# A nanobody against a PaaI family thioesterase

The nanobody covers a patch of β-strands and adjoining loops on a PaaI family thioesterase from Thermomonosporaceae, a surface that mixes charged and nonpolar side chains.

Target sequence: MSGVTVKPEEILRDNFAPWVLELGLVPEEVGEDGAVLRLPWSERLAREGGALSGQALMAAADTTVVIAVSAAKGAFVPMTTVQLSTSFQRPVVGRDVLVHARLTKLGRTLAFAEIDMTADSKIVAHATAVYAIIG

Starting nanobody: QVQLVESGGGLVQPRGSLRLSCAASGFVSSIRLMSWYRQAPGKEREMVSTINLWLGYANYSDSVKGRFTISRDNAKNTVYLHMNSLKPEDTAVYYCNADDGNDSPWGQGTQVTVSS

Predicted starting complex, target first:
């Protein structure tokens, strides 16, 4: 990720509620138009039946887009989620999830993103999102 | 209804290079991920590299990171595995896999043999 100077670990630490931090997201790549964060497997994020909860996946996707937008802007920017639409396509058990977010449009007031979530090199969920940039 | 055809395998000396190709045909517009896997005799099939065709992100197993590169040519519906610094332990049948979030078809495989 040459050319990007944003420190995603600091953005995560400094700008999210404690329960979001408890997801344990690990930045893997941050670029000019996207980010990849890893959601480590944790039994506490599983729903009844043992599969990773949709809420954890949605929270991971939402957080990853905030990282991607902040990196593209060069610093954390306040934003609010307008829309996050997620399709859950495969259950996840005992595997880390890679959350791949790409900004499809980044304006002054709106950001649009697509997100693929993968485990074992298979799509497990897909999302689209819109964010209002407040600042 | 996606068909995958691998090519480019063969016999190569240690520290040599090969480029594998996987050409996709049929209903290719739904494919989101393409991956390379390999299976050595007596071992389980293991992931080598994956590329997201829409978002452009790639990842690699630890055993090949820094030596192998996955790339795509969307106009030809083809992904490549560029293999450098080959070692005898890279000897395997290499398989291409495509994923659209529902089905995950496999190619027939191409043999890579790295001689001692």

All structures and binding outcomes here are computed predictions, not laboratory measurements. Numbering is sequential along each chain rather than by an antibody scheme. Every mutation is in the binder, and each variant is built on and compared with the current lead, initially the starting nanobody.

## L33I, N52S, Y57F

Binder L33 rests on target T118 and S121 to I123, N52 hydrogen-bonds to target D116, and Y57 to the target's A35 and A101 backbone. What do these conservative swaps do?

Prediction: The variant ranks lower, with no reliable binding pose. Phenylalanine lacks tyrosine's hydroxyl and serine is shorter than asparagine, so lost hydrogen bonds may contribute.

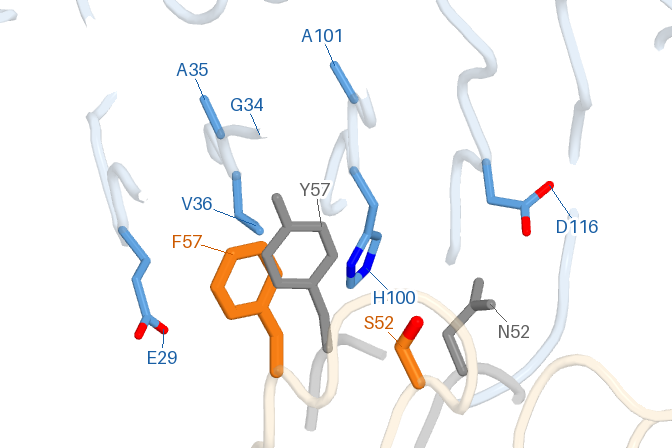
Y57F and N52S near target A35, A101 and D116, with old side chains gray, new ones orange and target residues blue. The close-ups each come from a single predicted structure, whose polar contacts are dashed; the text counts only contacts that most of the models share.

## T50V, Y57I, G101M

Binder T50 hydrogen-bonds to target S121, Y57 lies against target V36 and H100, and G101 grazes target Q89, R90 and I123. How do three more hydrophobic residues fare?

Prediction: They rank lower, and placement becomes uncertain. Removing two hydroxyls and an aromatic ring may cost more than the added hydrophobicity returns.

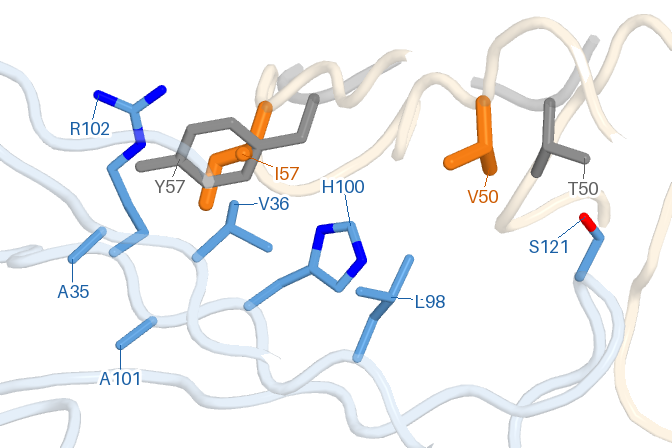
Y57I and T50V near target V36, H100 and S121.

## N52M, W54F, N102D

Binder N52 bonds to target D116, W54 skims target R102 and E114, and N102 brushes target R90. What follows from changing all three?

Prediction: This variant ranks higher and becomes the current lead. M52 packs against target H100 and D116, F54 against target R102, and the backbone of D102 hydrogen-bonds to target R90, although binder T50 loses its bond to target S121. Better packing plausibly outweighs the lost polar contacts, but no mutation can be credited alone.

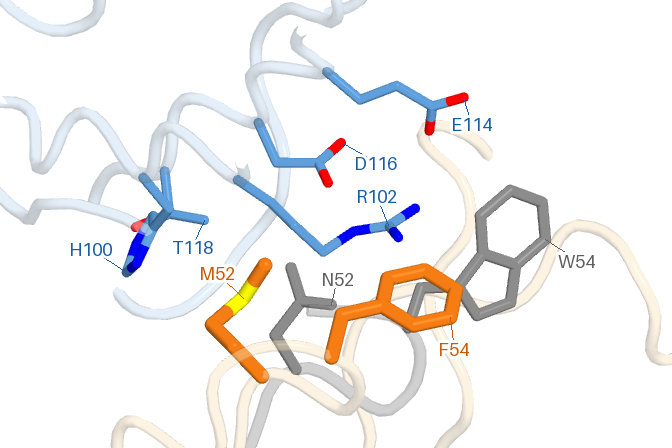
N52M and W54F near target H100, R102 and D116.

## L33K, S35A, F54L

Binder L33 sits on target K122 and I123, S35 just reaches target S121, and F54 leans on target R102. Where does this set rank?

Prediction: Far lower, without a dependable pose. Lysine puts a positive charge beside target K122, which may be unfavorable, and leucine offers target R102 no flat ring.

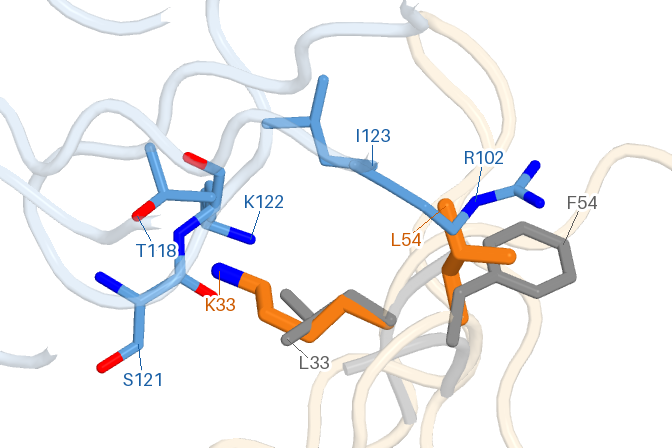
F54L and L33K overlaid on the earlier design's pose, near target R102, K122 and I123.

## R32N, L33I, D103N

Binder R32 forms a salt bridge with target D116, L33 touches target K122 and I123, and D103 grazes target R90. What happens with two charges removed and the leucine reshaped?

Prediction: The design ranks much lower and has no convincing placement. Short, neutral asparagine cannot replace arginine's salt bridge, one likely cost.

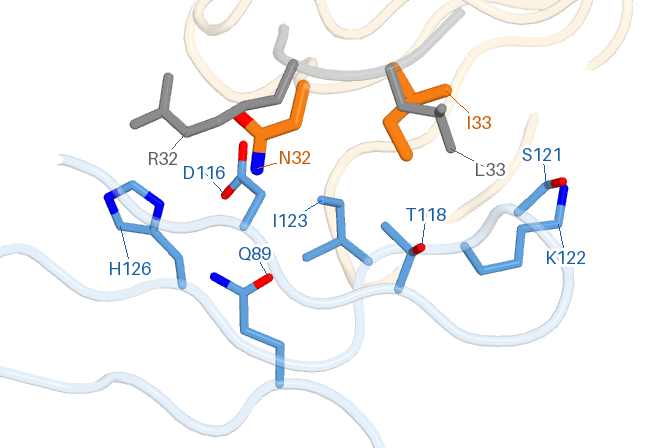
R32N and L33I near target D116, K122 and I123.

## L33F, F54L, D103T

Binder L33 meets target K122 and I123, F54 meets target R102, and D103 lightly touches target R90. What if leucine and phenylalanine trade places and the acid goes?

Prediction: The result ranks far lower, its pose unresolved. The swapped positions stay hydrophobic, so shape may matter, though D103T could also contribute.

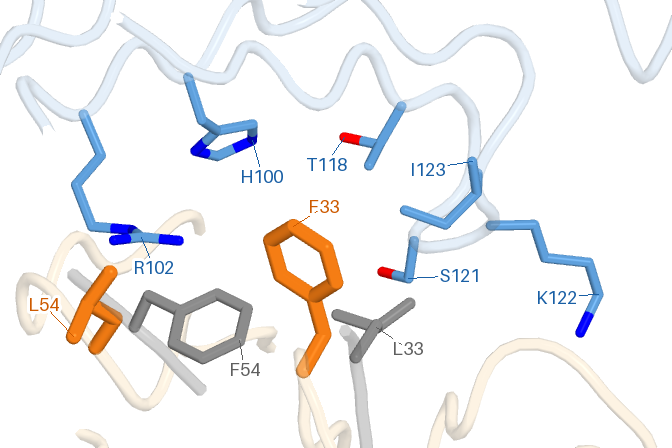
L33F and F54L near target R102, K122 and I123.

## T50R, G101D, D103E

Binder T50 rests on target S121, while G101 and D103 lie at the margin near target R90. How does added charge fare?

Prediction: It ranks far lower, and no trustworthy pose emerges. Acids near an arginine might seem suitable, and the contacts do not explain the drop.

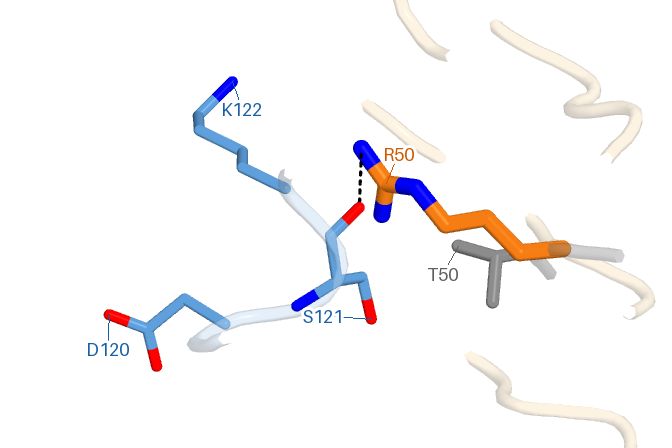
T50R near target D120, S121 and K122.

## T50R, F54G, N59D

Binder T50 contacts target S121, F54 covers target R102, and N59 skims target L98. What does T50R do in this company?

Prediction: The variant ranks lower but keeps a pose. R50 hydrogen-bonds to target S121, so arginine can fit here. G54 hardly reaches target R102 and D59 makes no lasting contact, making the missing ring a plausible cost.

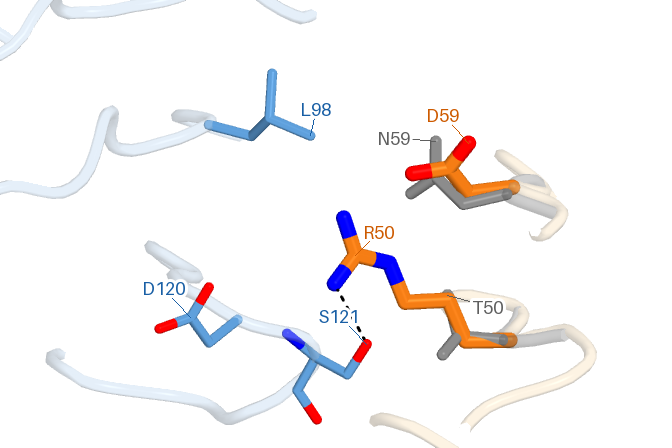
T50R and N59D near target L98, D120 and S121.

## M52F, D100S, G101K

Binder M52 lies on target H100 and D116, while D100 and G101 brush target Q89 and I123. What is the effect of these replacements?

Prediction: Together they rank lower. F52 packs on target H100 and T118 but leaves D116, and K101 reaches target Q89 and H126. Binder D102 loses its bond to target R90. Contacts are both gained and lost, so the cause is unclear.

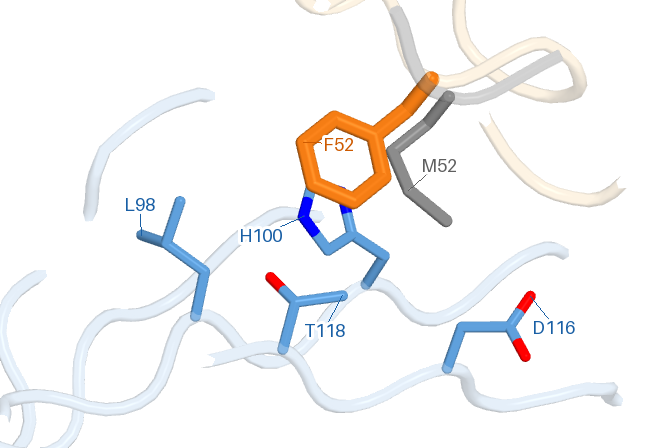
M52F near target H100, D116 and T118.

## R32I, T50Q, Y57N

Binder R32 pairs with target D116, T50 touches target S121, and Y57 spans target E29, V36 and H100. How does this combination compare?

Prediction: It ranks far lower, with no settled pose. Losing both the salt bridge and tyrosine's broad face probably weakens two separate anchors.

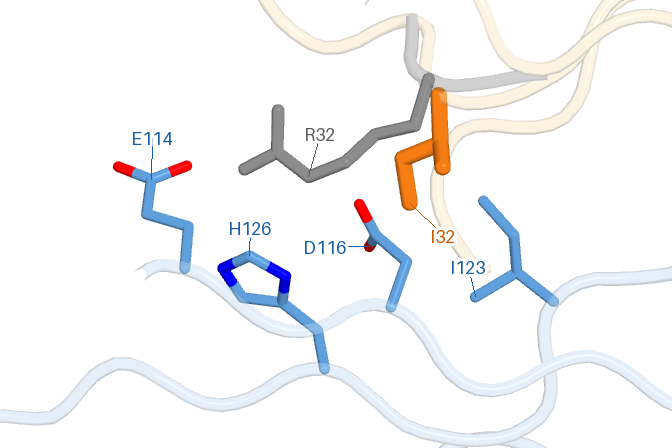
R32I overlaid on the earlier design's pose, near target E114, D116 and I123.

## R32L, S35H, F54W

Binder R32 touches target D116 and I123, S35 grazes target S121, and F54 rests on target R102. What comes of a leucine and two larger side chains?

Prediction: A much lower rank, and an uncertain placement. Tryptophan at 54 was compatible with the starting pose, which casts more suspicion on the lost arginine or the bulkier histidine.

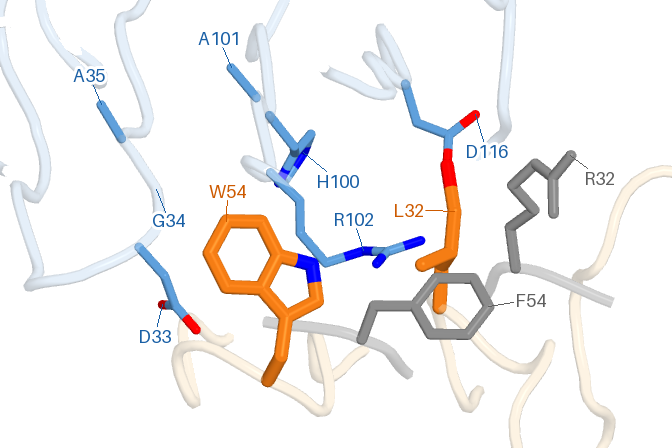
R32L and F54W near target H100, R102 and D116.

## R32L, M52Y, D100M

Binder R32 and M52 both contact target D116, while D100 skims target Q89 and I123. How does R32L fare with these partners?

Prediction: This design ranks far lower too and lacks a reliable pose. Leucine might pack on target I123 but cannot pair with an acid, a likely shared weakness of both R32L variants.

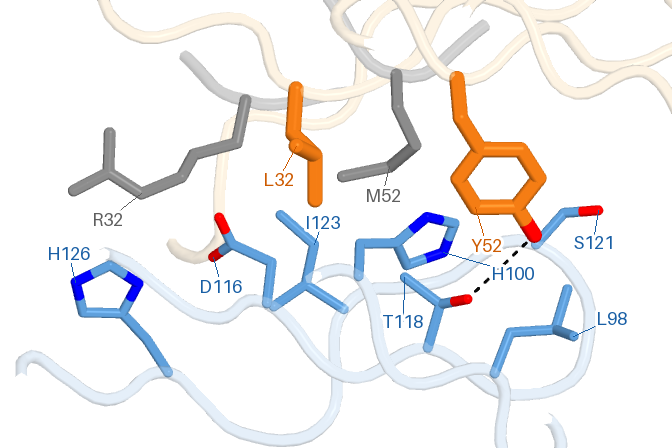
R32L and M52Y near target H100, D116 and I123.

## R32H, D99I, D103Q

Binder R32 pairs with target D116. Binder D99 pairs with target R90 and hydrogen-bonds to the target's I123 backbone, and D103 grazes R90. What happens when these charges are replaced?

Prediction: The variant ranks far lower and cannot be placed with confidence. Histidine is mostly neutral and isoleucine is nonpolar, so both salt bridges are probably forfeited.

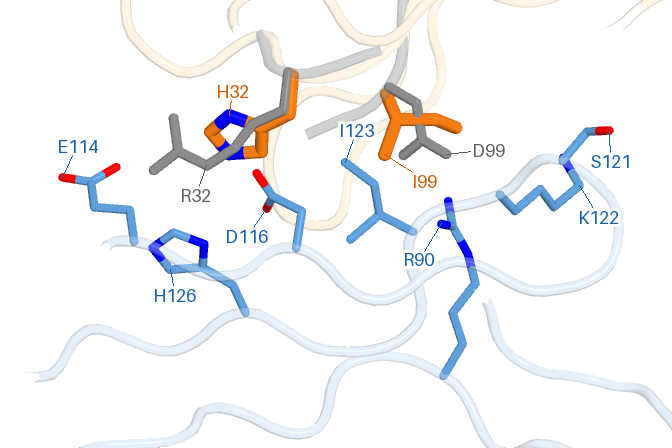
R32H and D99I overlaid on the earlier design's pose, near target R90, D116 and I123.

## L55I, D100S, G101A

Binder L55 touches target D33, H100 and R102, while D100 and G101 lie loosely by target Q89 and I123. What do these modest changes bring?

Prediction: They rank far lower, although a pose survives. I55 keeps target H100 and R102 but loses D33, A101 packs on target Q89, and binder D102 no longer bonds to target R90. These small shifts do not explain so large a fall.

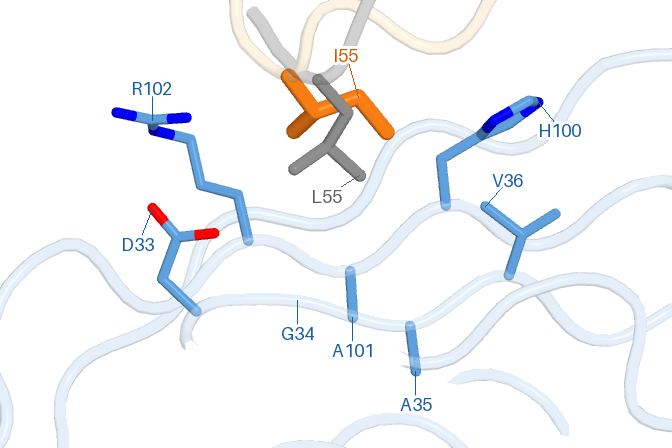
L55I near target D33, H100 and R102.

## S35N, D100E, G101P

Binder S35 only just meets target S121, and D100 and G101 brush target Q89 and I123. How does changing these peripheral residues turn out?

Prediction: The variant ranks higher and takes over as the current lead. N35 hydrogen-bonds to the target's S121 backbone, and binder Y57 gains a bond to target E28 and packing on target L98, although binder D102's bond to target R90 goes. E100 and P101 scarcely touch the target. Asparagine's longer reach may help and proline may stiffen CDR3, but their effects cannot be separated.

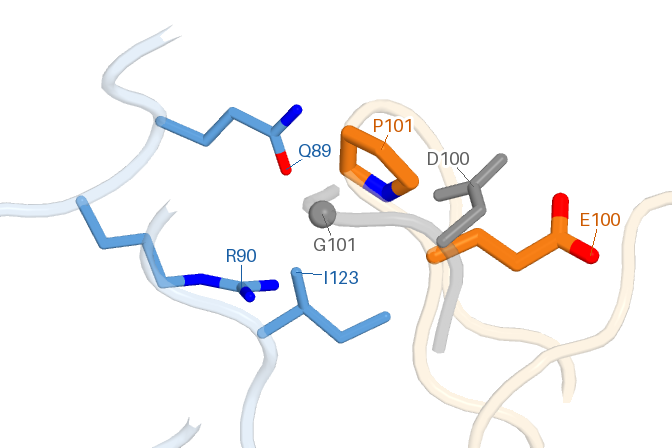
G101P and D100E near target Q89, R90 and I123.

## L55Y, Y57I, E100R

Binder L55 touches target D33, Y57 bonds to target E28 and covers target V36, L98 and H100, and E100 grazes target R90. Where do these mutations leave the design?

Prediction: It ranks far lower, with no credible pose. Isoleucine lacks tyrosine's ring and hydroxyl, and the new arginine may repel target R90.

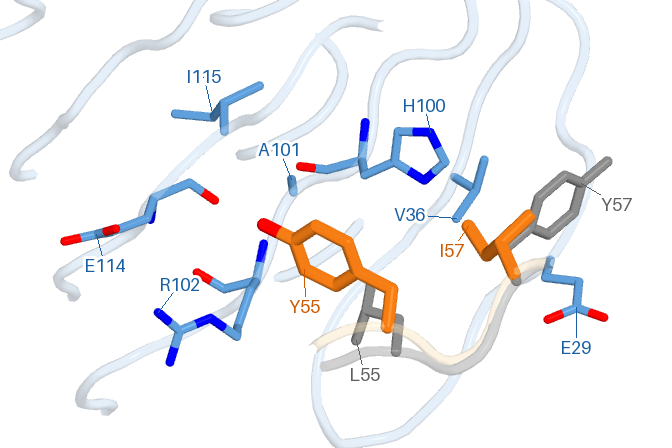
L55Y and Y57I overlaid on the earlier design's pose, near target E29, V36 and H100.

## The resulting design

The best design carries N52M, W54F and N102D together with S35N, D100E and G101P. It ranks far higher than the start, and its predicted interface is moderately confident.

Final nanobody: QVQLVESGGGLVQPRGSLRLSCAASGFVSSIRLMNWYRQAPGKEREMVSTIMLFLGYANYSDSVKGRFTISRDNAKNTVYLHMNSLKPEDTAVYYCNADEPDDSPWGQGTQVTVSS

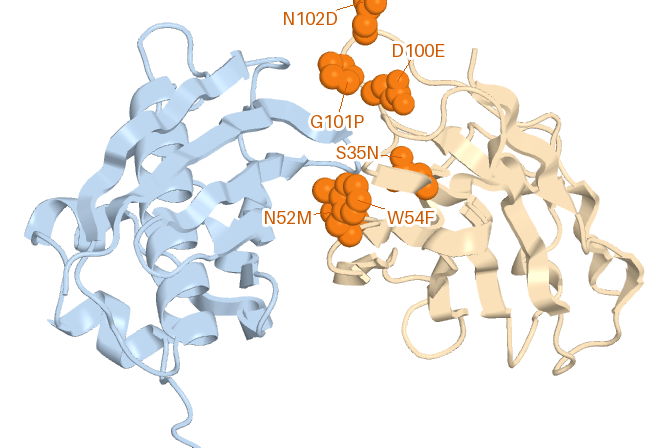
The whole final complex, with the target pale blue, the binder pale orange and side chains that differ from the start as orange spheres.

## What this target wants

The predictions favor complementary charges at two anchors. Binder R32 forms salt bridges with target E114 and D116, despite lying near target R102. Binder D99 pairs with target R90 and bonds to the target's I123 backbone.

They also favor shape-matched packing: binder L33 on target S121 to I123, flexible M52 on target H100 and D116, aromatic F54 on target R102, and L55 on target D33. Binder Y57 supplies a broad ring across target V36, L98 and H100, plus a hydrogen bond to target E28. An amide at binder position 35 reaches the target's S121 backbone.

The modelling argues against replacing binder R32, L33 or Y57, since every variant that did so lost its pose, even with similar side chains. The same holds for binder D103, despite its faint contact. Mutations always came in groups, so these preferences are inferences rather than isolated effects.